# A nanobody against an Arabidopsis GST C-terminal domain

Target, a GST C-terminal domain-containing protein from Arabidopsis: MNVGFVSMARADEKGREVLAEKARELIMYLEKELVGKDYFGGKTVGFLDFVAGSLIPFCLERGWEGIGLEVITEEKFPEFKKWVRNLEKVEIVKDCVPPREKHVEHMNYMTERVRSS

Starting binder, a 117-residue nanobody: QVQLQESGGGLVQPGGSLRLSCAASGSISSYNNVGWYRQAPGKQREPVAISLGKGITVYAEPVKGRFTISRDNAQNKVYLQMNSLKPEDTAVYYCWLVDLWDFFFSWGQGTQVTVSS

Structure prediction before any mutation:
């Protein structure tokens, strides 16, 4: 990740937008799958929700926000955003993820270190 | 970046047991989600088990009650105890790690598990 994160943090505006658009293409598949569901498992959180949650909203998206890249928006991905809000209410998830604002501050700090070296 | 190396795979008869180990090259913290996924010949990769940062575990339905993930953060190790093995458990098993705080993802080279008479 540090190599992948470093590459994203150092990319210019055009390079970041290319990466963001590729990410949005992948997120659109998840958006479509979530239509009519509270979770990937349907009405209750399941195994796939923990796998996807660990990789995307609680890791990748916070990294993207830390480098100043807005990939996932409510306008384009309302079902995905709803899903993240549902996950944040699950007791197990609340106990196991970093506090959002402190985590984004950390990613901002890491970004500044990468860009100033 | 943490490197992961799996071991403990092999050939076992149906009903038997194996314990897979995963050695991490660096520290495993409470913001690390760790887990196992597997890929059988001709099939897509499927997640098997997750250990969340505070020791909460989640399992895919086909392995519930038969497999146990555990972690030893002090020794930088992750384990998968596999009991009551079935031929459909035959696959390459991969350890993976997501660092939520520092935004990186790692996985190992895999270890072969073969369950046959």
């Amino acid at each position: 990740m540090n190599v992948g994160f470093v590459s994203m943090a150092r990319a210019d505006e055009k390079g970041r937008e290319v990466l963001a658009e590729k990410a949005r293409e992948l997120i659109m598949y998840l958006e479509k799958e979530l239509v009519g569901k509270d979770y990937f498992g349907g009405k209750t959180v399941g195994f796939l929700d923990f796998v996807a949650g660990s990789l995307i909203p609680f890791c990748l998206e916070r990294g993207w926000e830390g480098i100043g890249l807005e990939v996932i928006t409510e306008e384009k991905f309302p079902e995905f955003k709803k899903w993240v809000r549902n996950l944040e209410k699950v007791e197990i998830v609340k106990d196991c993820v970093p506090p959002r604002e402190k985590h984004v501050e950390h990613m901002n700090y890491m970004t500044e270190r990468v860009r100033s070296s | 970046q943490v490197q992961l190396q799996e071991s403990g795979g092999g050939l076992v008869q149906p009903g038997g047991s194996l314990r897979l180990s995963c050695a991490a090259s660096g520290s495993i913290s409470s913001y690390n989600n760790v887990g196992w996924y597997r890929q059988a010949p001709g099939k897509q990769r499927e997640p098997v088990a997750i250990s969340l940062g505070k020791g909460i575990t989640v399992y895919a339905e086909p392995v519930k009650g038969r497999f146990t993930i555990s972690r030893d953060n002090a020794q930088n190790k992750v384990y998968l105890q596999m009991n009551s093995l079935k031929p459909e458990d035959t696959a390459v098993y991969y350890c993976w790690l997501v660092d939520l705080w520092d935004f990186f993802f790692s996985w190992g080279q895999g270890t072969q598990v073969t369950v046959s008479s």

Residues are numbered sequentially along each chain, not by an antibody scheme. Every structure and binding outcome here is a prediction from a modelled interface, not a measurement.

The site was largely helical. At the start, the binder's CDR2 and nearby framework covered the target's F47, F50, I92, D95 and C96. CDR1 reached target S54 and P98, while CDR3 lay against target C59, a helix carrying H103, H106 and M107, and their neighbours. At each step, a script made one or two swaps in the best design so far.

## CDR2 and CDR3 around the target's C96 and H103

Step 1 made G53I and Y59N in CDR2, where G53 had grazed target C96 and Y59 had grazed target F47. The resulting complex was likely no tighter or looser, and the starting design was retained. I53 packed against C96, while N59 stayed at the fringe, so the added contact brought no evident benefit.

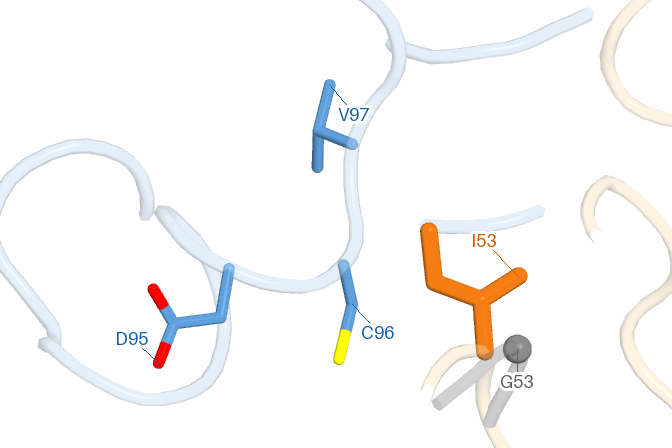
G53I near target D95, C96 and V97, with the old side chain gray, the new one orange and target residues blue. Dashes in these pictures mark polar contacts in a single prediction; the discussion ignores those that don't recur across predictions.

Step 2 paired G53S, at the same glycine, with F104D in CDR3, where F104 had no lasting target contact. The swaps were expected to leave affinity intact and were not kept. S53 hydrogen-bonded to the backbone of target C96, and D104 remained unengaged. A hydrogen bond that merely replaces one to water often gains little.

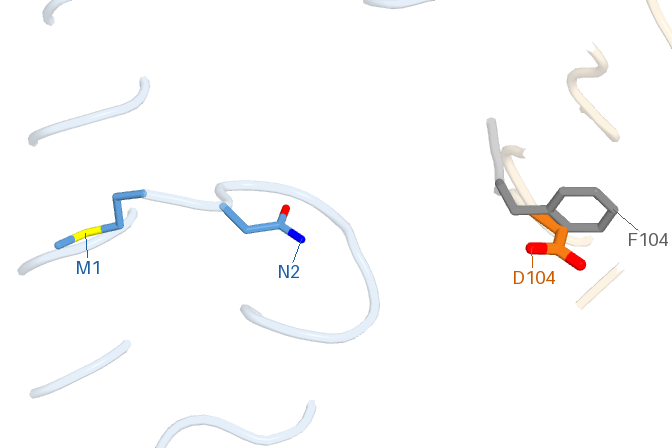
F104D with target M1 and N2.

Step 3 combined F104L with I56L, whose isoleucine had rested on target I92. This binder was predicted to bind just like the starting design, which stayed. L56 reached target F50 as well as I92, and L104 found no steady partner. Either aliphatic isomer seemed to suit position 56.

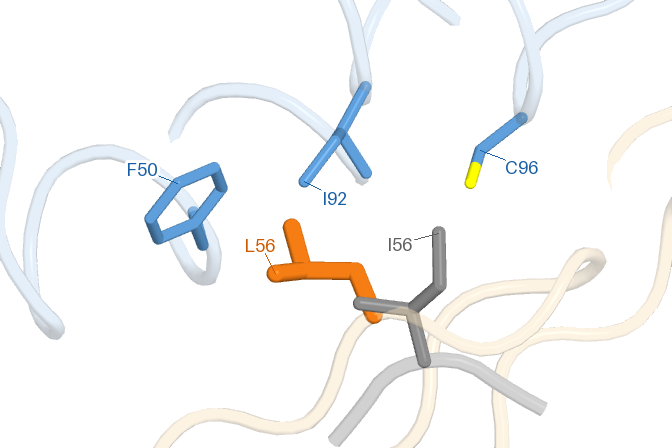
I56L with target F50, I92 and C96.

Step 4 made L100I and D102F in CDR3. L100 had packed on target C59 and P98, with its backbone hydrogen-bonded to target H103, and D102 had hydrogen-bonded to target H106. Predicted affinity stayed where it was, and the pair was dropped. I100 lost C59 but kept the rest, while F102 only brushed H106 and M110. The aspartate's hydrogen bond thus appeared dispensable here.

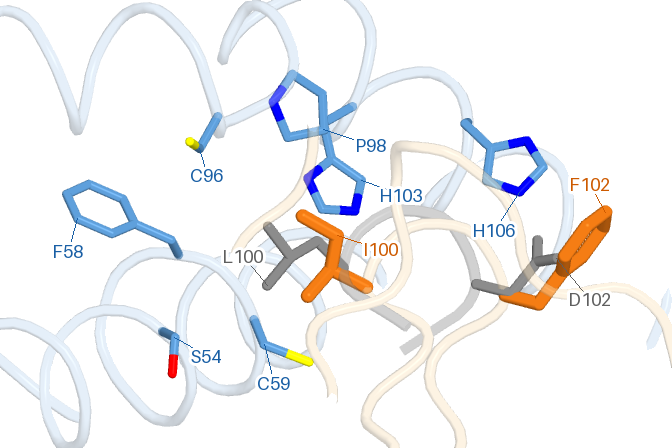
L100I and D102F with target C59, P98, H103 and H106.

Step 5 tried G53D, next to target C96, with F104L at the unengaged CDR3 position. The modelled complex was about as tight as before, so neither was kept. D53 barely met C96, and L104 again held no contact. The new charge was probably exposed enough to stay hydrated.

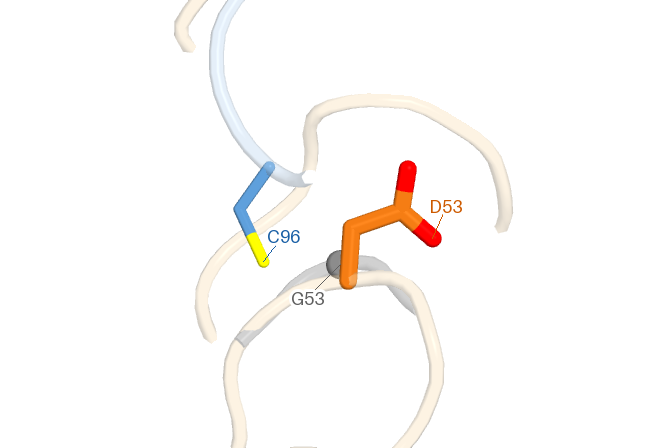
G53D with target C96.

Step 6 made F104H alone, replacing a ring without a stable partner. It was expected to preserve affinity, and the starting design remained. H104 was equally unengaged. Aromatic, aliphatic, acidic and polar side chains had now all been tolerated here, suggesting that position 104 contributed little.

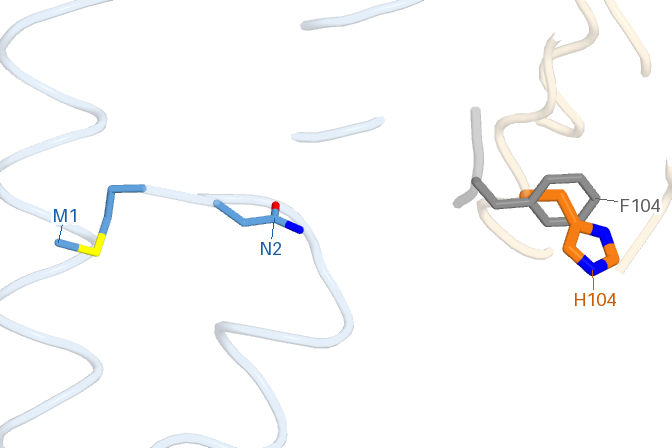
F104H with target M1 and N2.

## The target's F47–F50 patch and the cleft beside C59

Step 7 made L52R and F105H. L52 had lain against target F50 and C96, and F105 against target L55. The variant was predicted to bind more loosely and was discarded. It gave no reliable pose from which to read contacts. Both swaps put polar groups against nonpolar surface, a plausible cost, but their effects could not be separated.

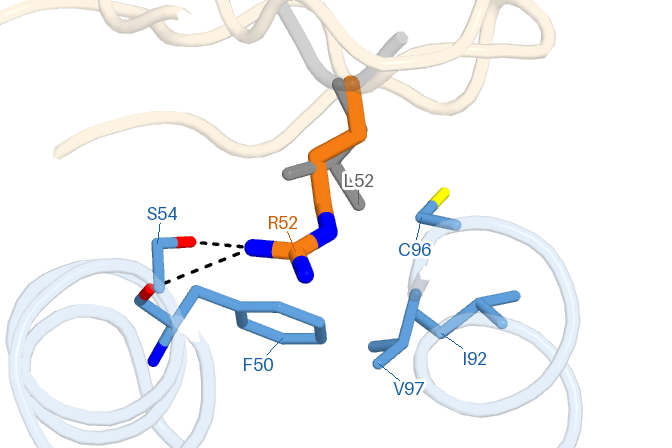
L52R with target F50, I92 and C96.

Step 8 made L100W and F103M. L100 had touched target C59, P98 and H103, while the binder's F103 had packed on target F5, C59, L60, G63 and M107. Computed affinity held level, and the swaps were set aside. W100 spread across target S54, F58, C59 and C96 to P98, hydrogen-bonding to the S54 backbone. M103 gained R62 but lost F5 and L60. A gain may have offset a loss, or neither swap mattered much.

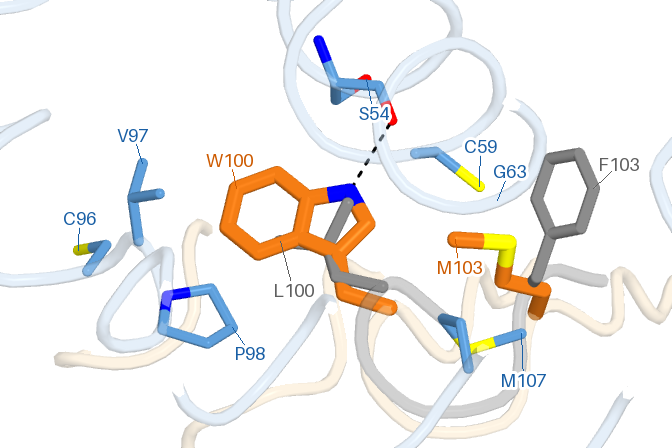
L100W and F103M with target S54, C59, C96, P98 and M107.

Step 9 made V58L alone, in a CDR2 residue that had packed on target F47 and F50. The complex was likely far tighter, and this became the best design so far. L58 touched the same rings, and leucine's extra carbon and longer reach probably let it fit them more closely. Elsewhere, the binder's D102 gained target M110, and its F103 traded target L60 for R62. Those small shifts did not by themselves explain so large an effect.

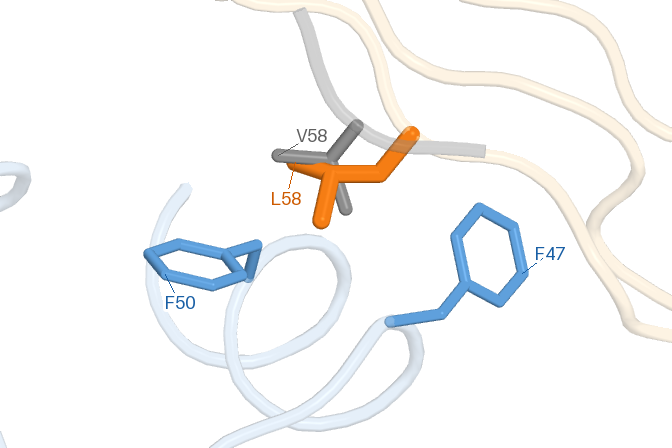
V58L with target F47 and F50.

Step 10 added Y59L and L100H. Y59 had skimmed target F47, and L100 had by then settled against target F58, C59, V97 and P98. The pair was expected to raise affinity, and both were carried forward. L59 remained peripheral, whereas H100 packed on target S54, F58, C59 and V97 and hydrogen-bonded to the backbones of S54 and C96. A compact ring with polar nitrogens can fill a cleft while satisfying its backbone groups. That made histidine the likelier contributor, though it was never tested alone.

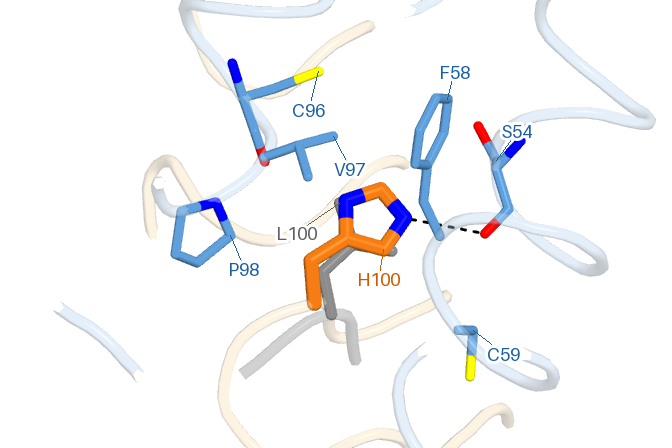
L100H with target S54, F58, C59, C96 and V97.

Step 11 added G53T and F103L. G53 had hardly touched target C96, while the binder's F103 had contacted target F5, C59, R62, G63, H103 and M107. This binder was predicted to bind more tightly and became the best design so far. T53 packed on target D95, and L103 kept the ring's partners except G63. The binder's Y31 also gained target V97 and a hydrogen bond to target K102. Leucine may have fitted the pocket more comfortably, or threonine may have steadied CDR2.

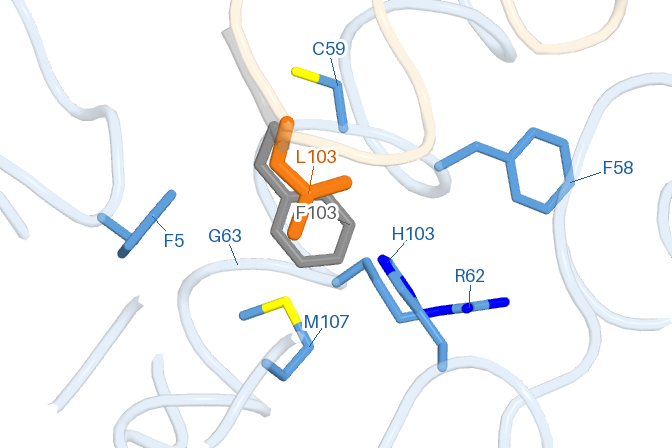
F103L with target F5, C59, R62, H103 and M107.

## The target's M107 pocket and neighbouring surfaces

Step 12 made I50K and L103I. I50 had covered target F47, F50 and V51, and L103 had occupied the pocket formed by target F5, C59, R62, H103 and M107. Predicted affinity fell sharply, and the variant was rejected. No dependable pose emerged. Burying lysine on a nonpolar patch would be costly, although isoleucine's branching close to the backbone could also have contributed.

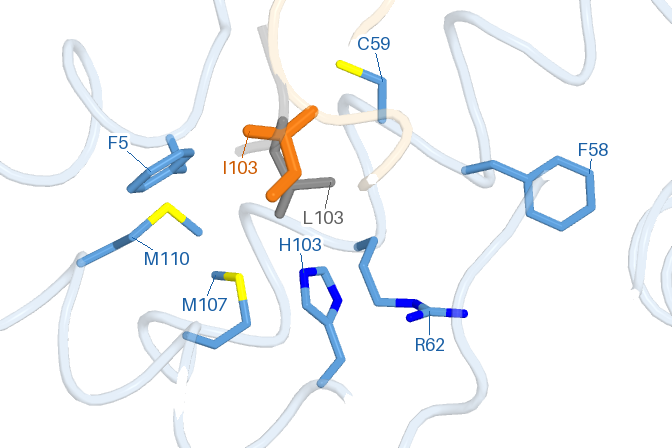
L103I, with the variant laid onto the earlier design's pose, near target F5, C59, R62 and M107.

Step 13 made L58F and H100P. L58 had packed on target G46, F47 and F50, and H100 had bridged the target's S54 and C96 backbones. The complex was likely much looser, so neither was kept. The new phenylalanine still lay on F47 and F50 and reached target I92. P100 had only a backbone hydrogen bond to target H103, and the binder's N33 lost its bond to S54. Emptying the cleft was the more probable cause.

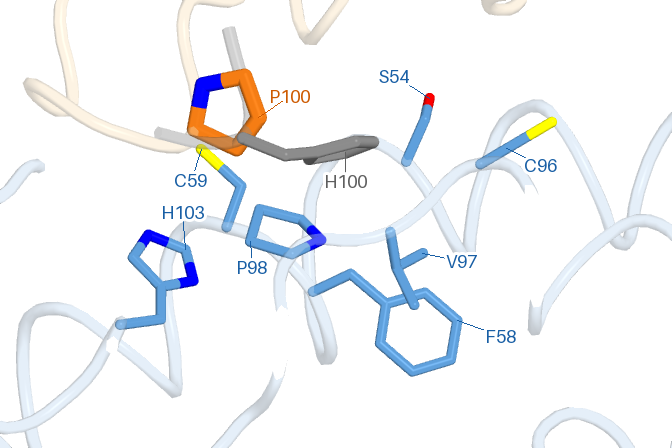
H100P with target S54, F58, C59, C96 and H103.

Step 14 made L103P alone, replacing the leucine in the pocket between target F5, C59 and M107. It was expected to lower affinity greatly and was discarded. P103 kept those partners and gained target G63, but lost target R62 and H103. Proline is short, restricts the backbone and lacks an amide hydrogen, so it probably filled the pocket poorly or strained CDR3.

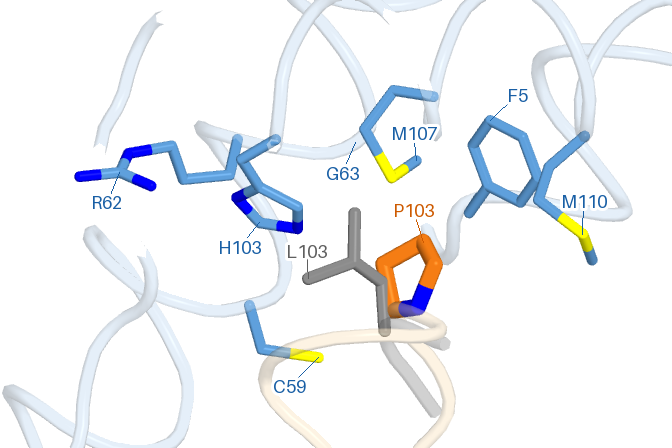
L103P with target F5, C59, R62, G63, H103 and M107.

Step 15 made I50D and L58I, both in residues that had packed on target F47 and F50. The variant was predicted to bind far more loosely and was dropped. Its pose was too uncertain to interpret. Aspartate would pay heavily to shed water against these rings. Isoleucine also branches like the original valine at 58, so either swap, or both, could have been responsible.

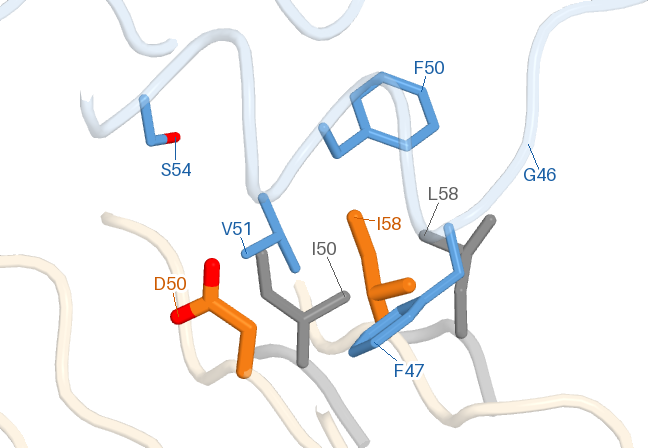
L58I and I50D with target G46, F47, F50 and V51.

Step 16 made D102H and L103I. D102 had hydrogen-bonded to target H106 and packed on M110, while L103 had filled the adjacent pocket. Computed affinity dropped steeply, and the swaps were rejected. The binder shifted, placing H102 in the cleft at target S54, F58, C59 and V97, where H100 had been. I103 lost steady contact, and the binder's Y31 left target C96, V97 and P98. Both variants carrying I103 had now fared badly, which cast suspicion on it without isolating it.

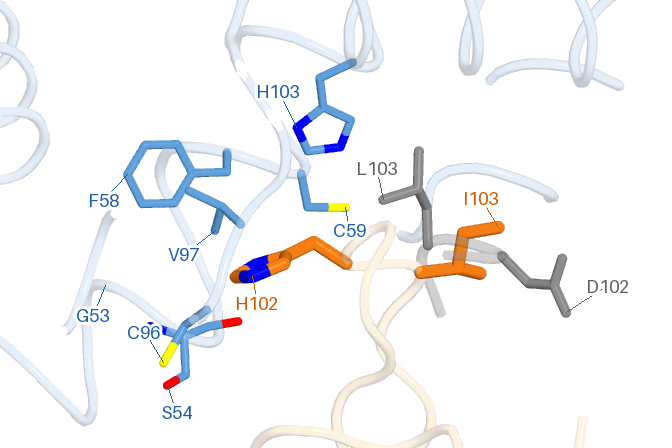
D102H and L103I, with the old binder laid onto the new pose, near target S54, F58, C59 and V97.

Step 17 made H100Y and L103F, replacing the histidine between target S54 and C96 and the leucine against target C59 and M107. The complex was likely far looser, and both were discarded. Y100 kept the bond to the S54 backbone but lost the one to C96. The restored F103 gained target L60 and lost target R62 and H103. Bulk alone was an incomplete explanation, since tryptophan at 100 and phenylalanine at 103 had each been accommodated earlier. The pair more plausibly undid the fit reached in steps 10 and 11.

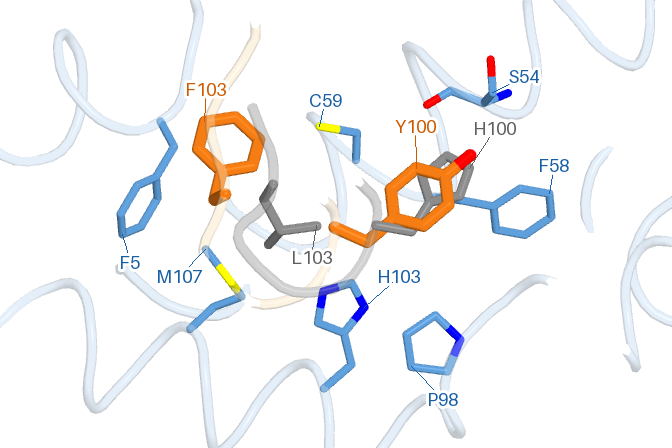
H100Y and L103F with target F5, S54, F58, C59 and M107.

## Along the target's F47, F50 and L55

Step 18 made L52Q and F105I. L52 had packed on target F50 and I92, and F105 on target L55. The pair was expected to reduce affinity greatly and was not kept. Q52 stayed on F50 but exchanged I92 for C96, while I105 left L55 and only grazed target N2. As in step 7, weaker hydrophobic packing was a likely cause, but again the two positions changed together.

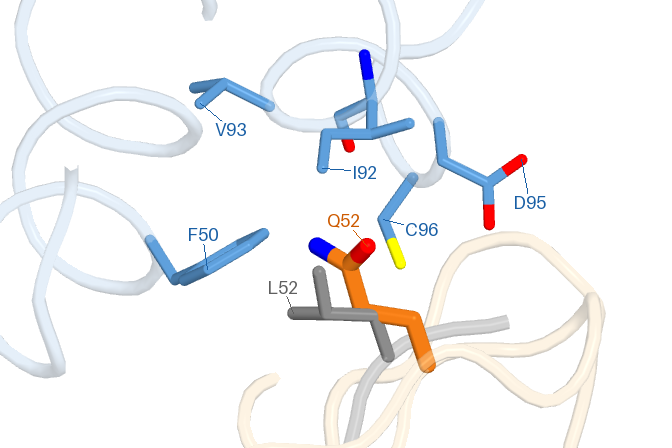
L52Q with target F50, I92 and C96.

Step 19 made L58Y and L59R. L58 had covered target G46, F47 and F50, while L59 had only skirted F47. The variant was predicted to bind just like the best design so far, which was retained. Y58 kept the leucine's partners and R59 stayed marginal, suggesting room for a ring at 58 and a charge at 59. The binder's Y31 lost its hydrogen bond to target K102 without apparent cost.

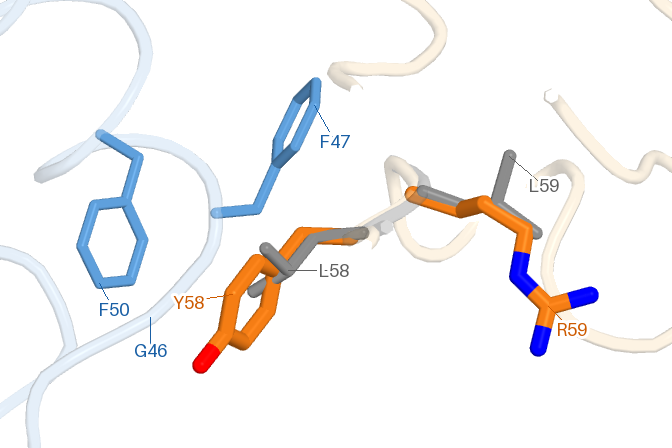
L58Y and L59R with target G46, F47 and F50.

## The whole interface

The best design overall came from step 11 and carried G53T, V58L, Y59L, L100H and F103L. It was predicted to bind far more tightly than the starting nanobody, with a confidently modelled interface.

Final sequence: QVQLQESGGGLVQPGGSLRLSCAASGSISSYNNVGWYRQAPGKQREPVAISLTKGITLLAEPVKGRFTISRDNAQNKVYLQMNSLKPEDTAVYYCWLVDHWDLFFSWGQGTQVTVSS

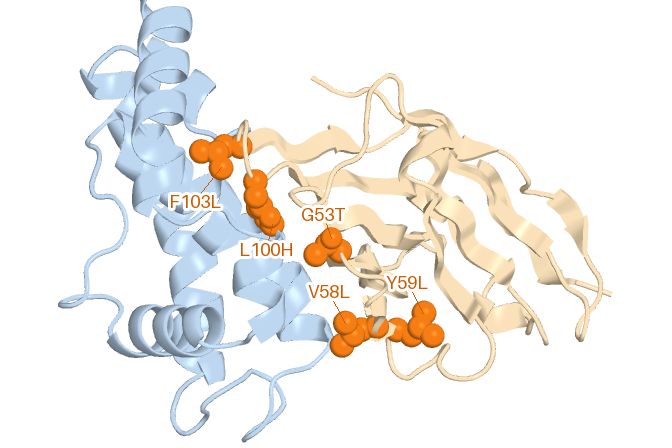
The final complex, with the target pale blue, the binder pale orange and side chains that differ from the start as orange spheres.

The predictions favored hydrophobic cover over the target's F47, F50, V51 and I92, supplied by the binder's I50, L52, I56 and L58. The clearest gain came from leucine in place of valine at 58, where tyrosine also appeared acceptable.

In CDR3, they favored histidine at 100, bridging the target's S54 and C96 backbones, and leucine at 103, in the pocket lined by target F5, C59 and M107. Each arrived with a second swap, so neither earned sole credit. The favored design also kept the binder's F105 on target L55. Its Y31, N33 and W101 contacted target P98, S54 and H106 respectively, but were never varied. Binder positions 53, 59 and 104 tolerated varied chemistry.

The predictions argued most directly against proline at binder position 103. On the weaker evidence of paired swaps, they also disfavored charge at 50, polar or charged side chains at 52, proline or tyrosine at 100, isoleucine at 103 and giving up the phenylalanine at 105.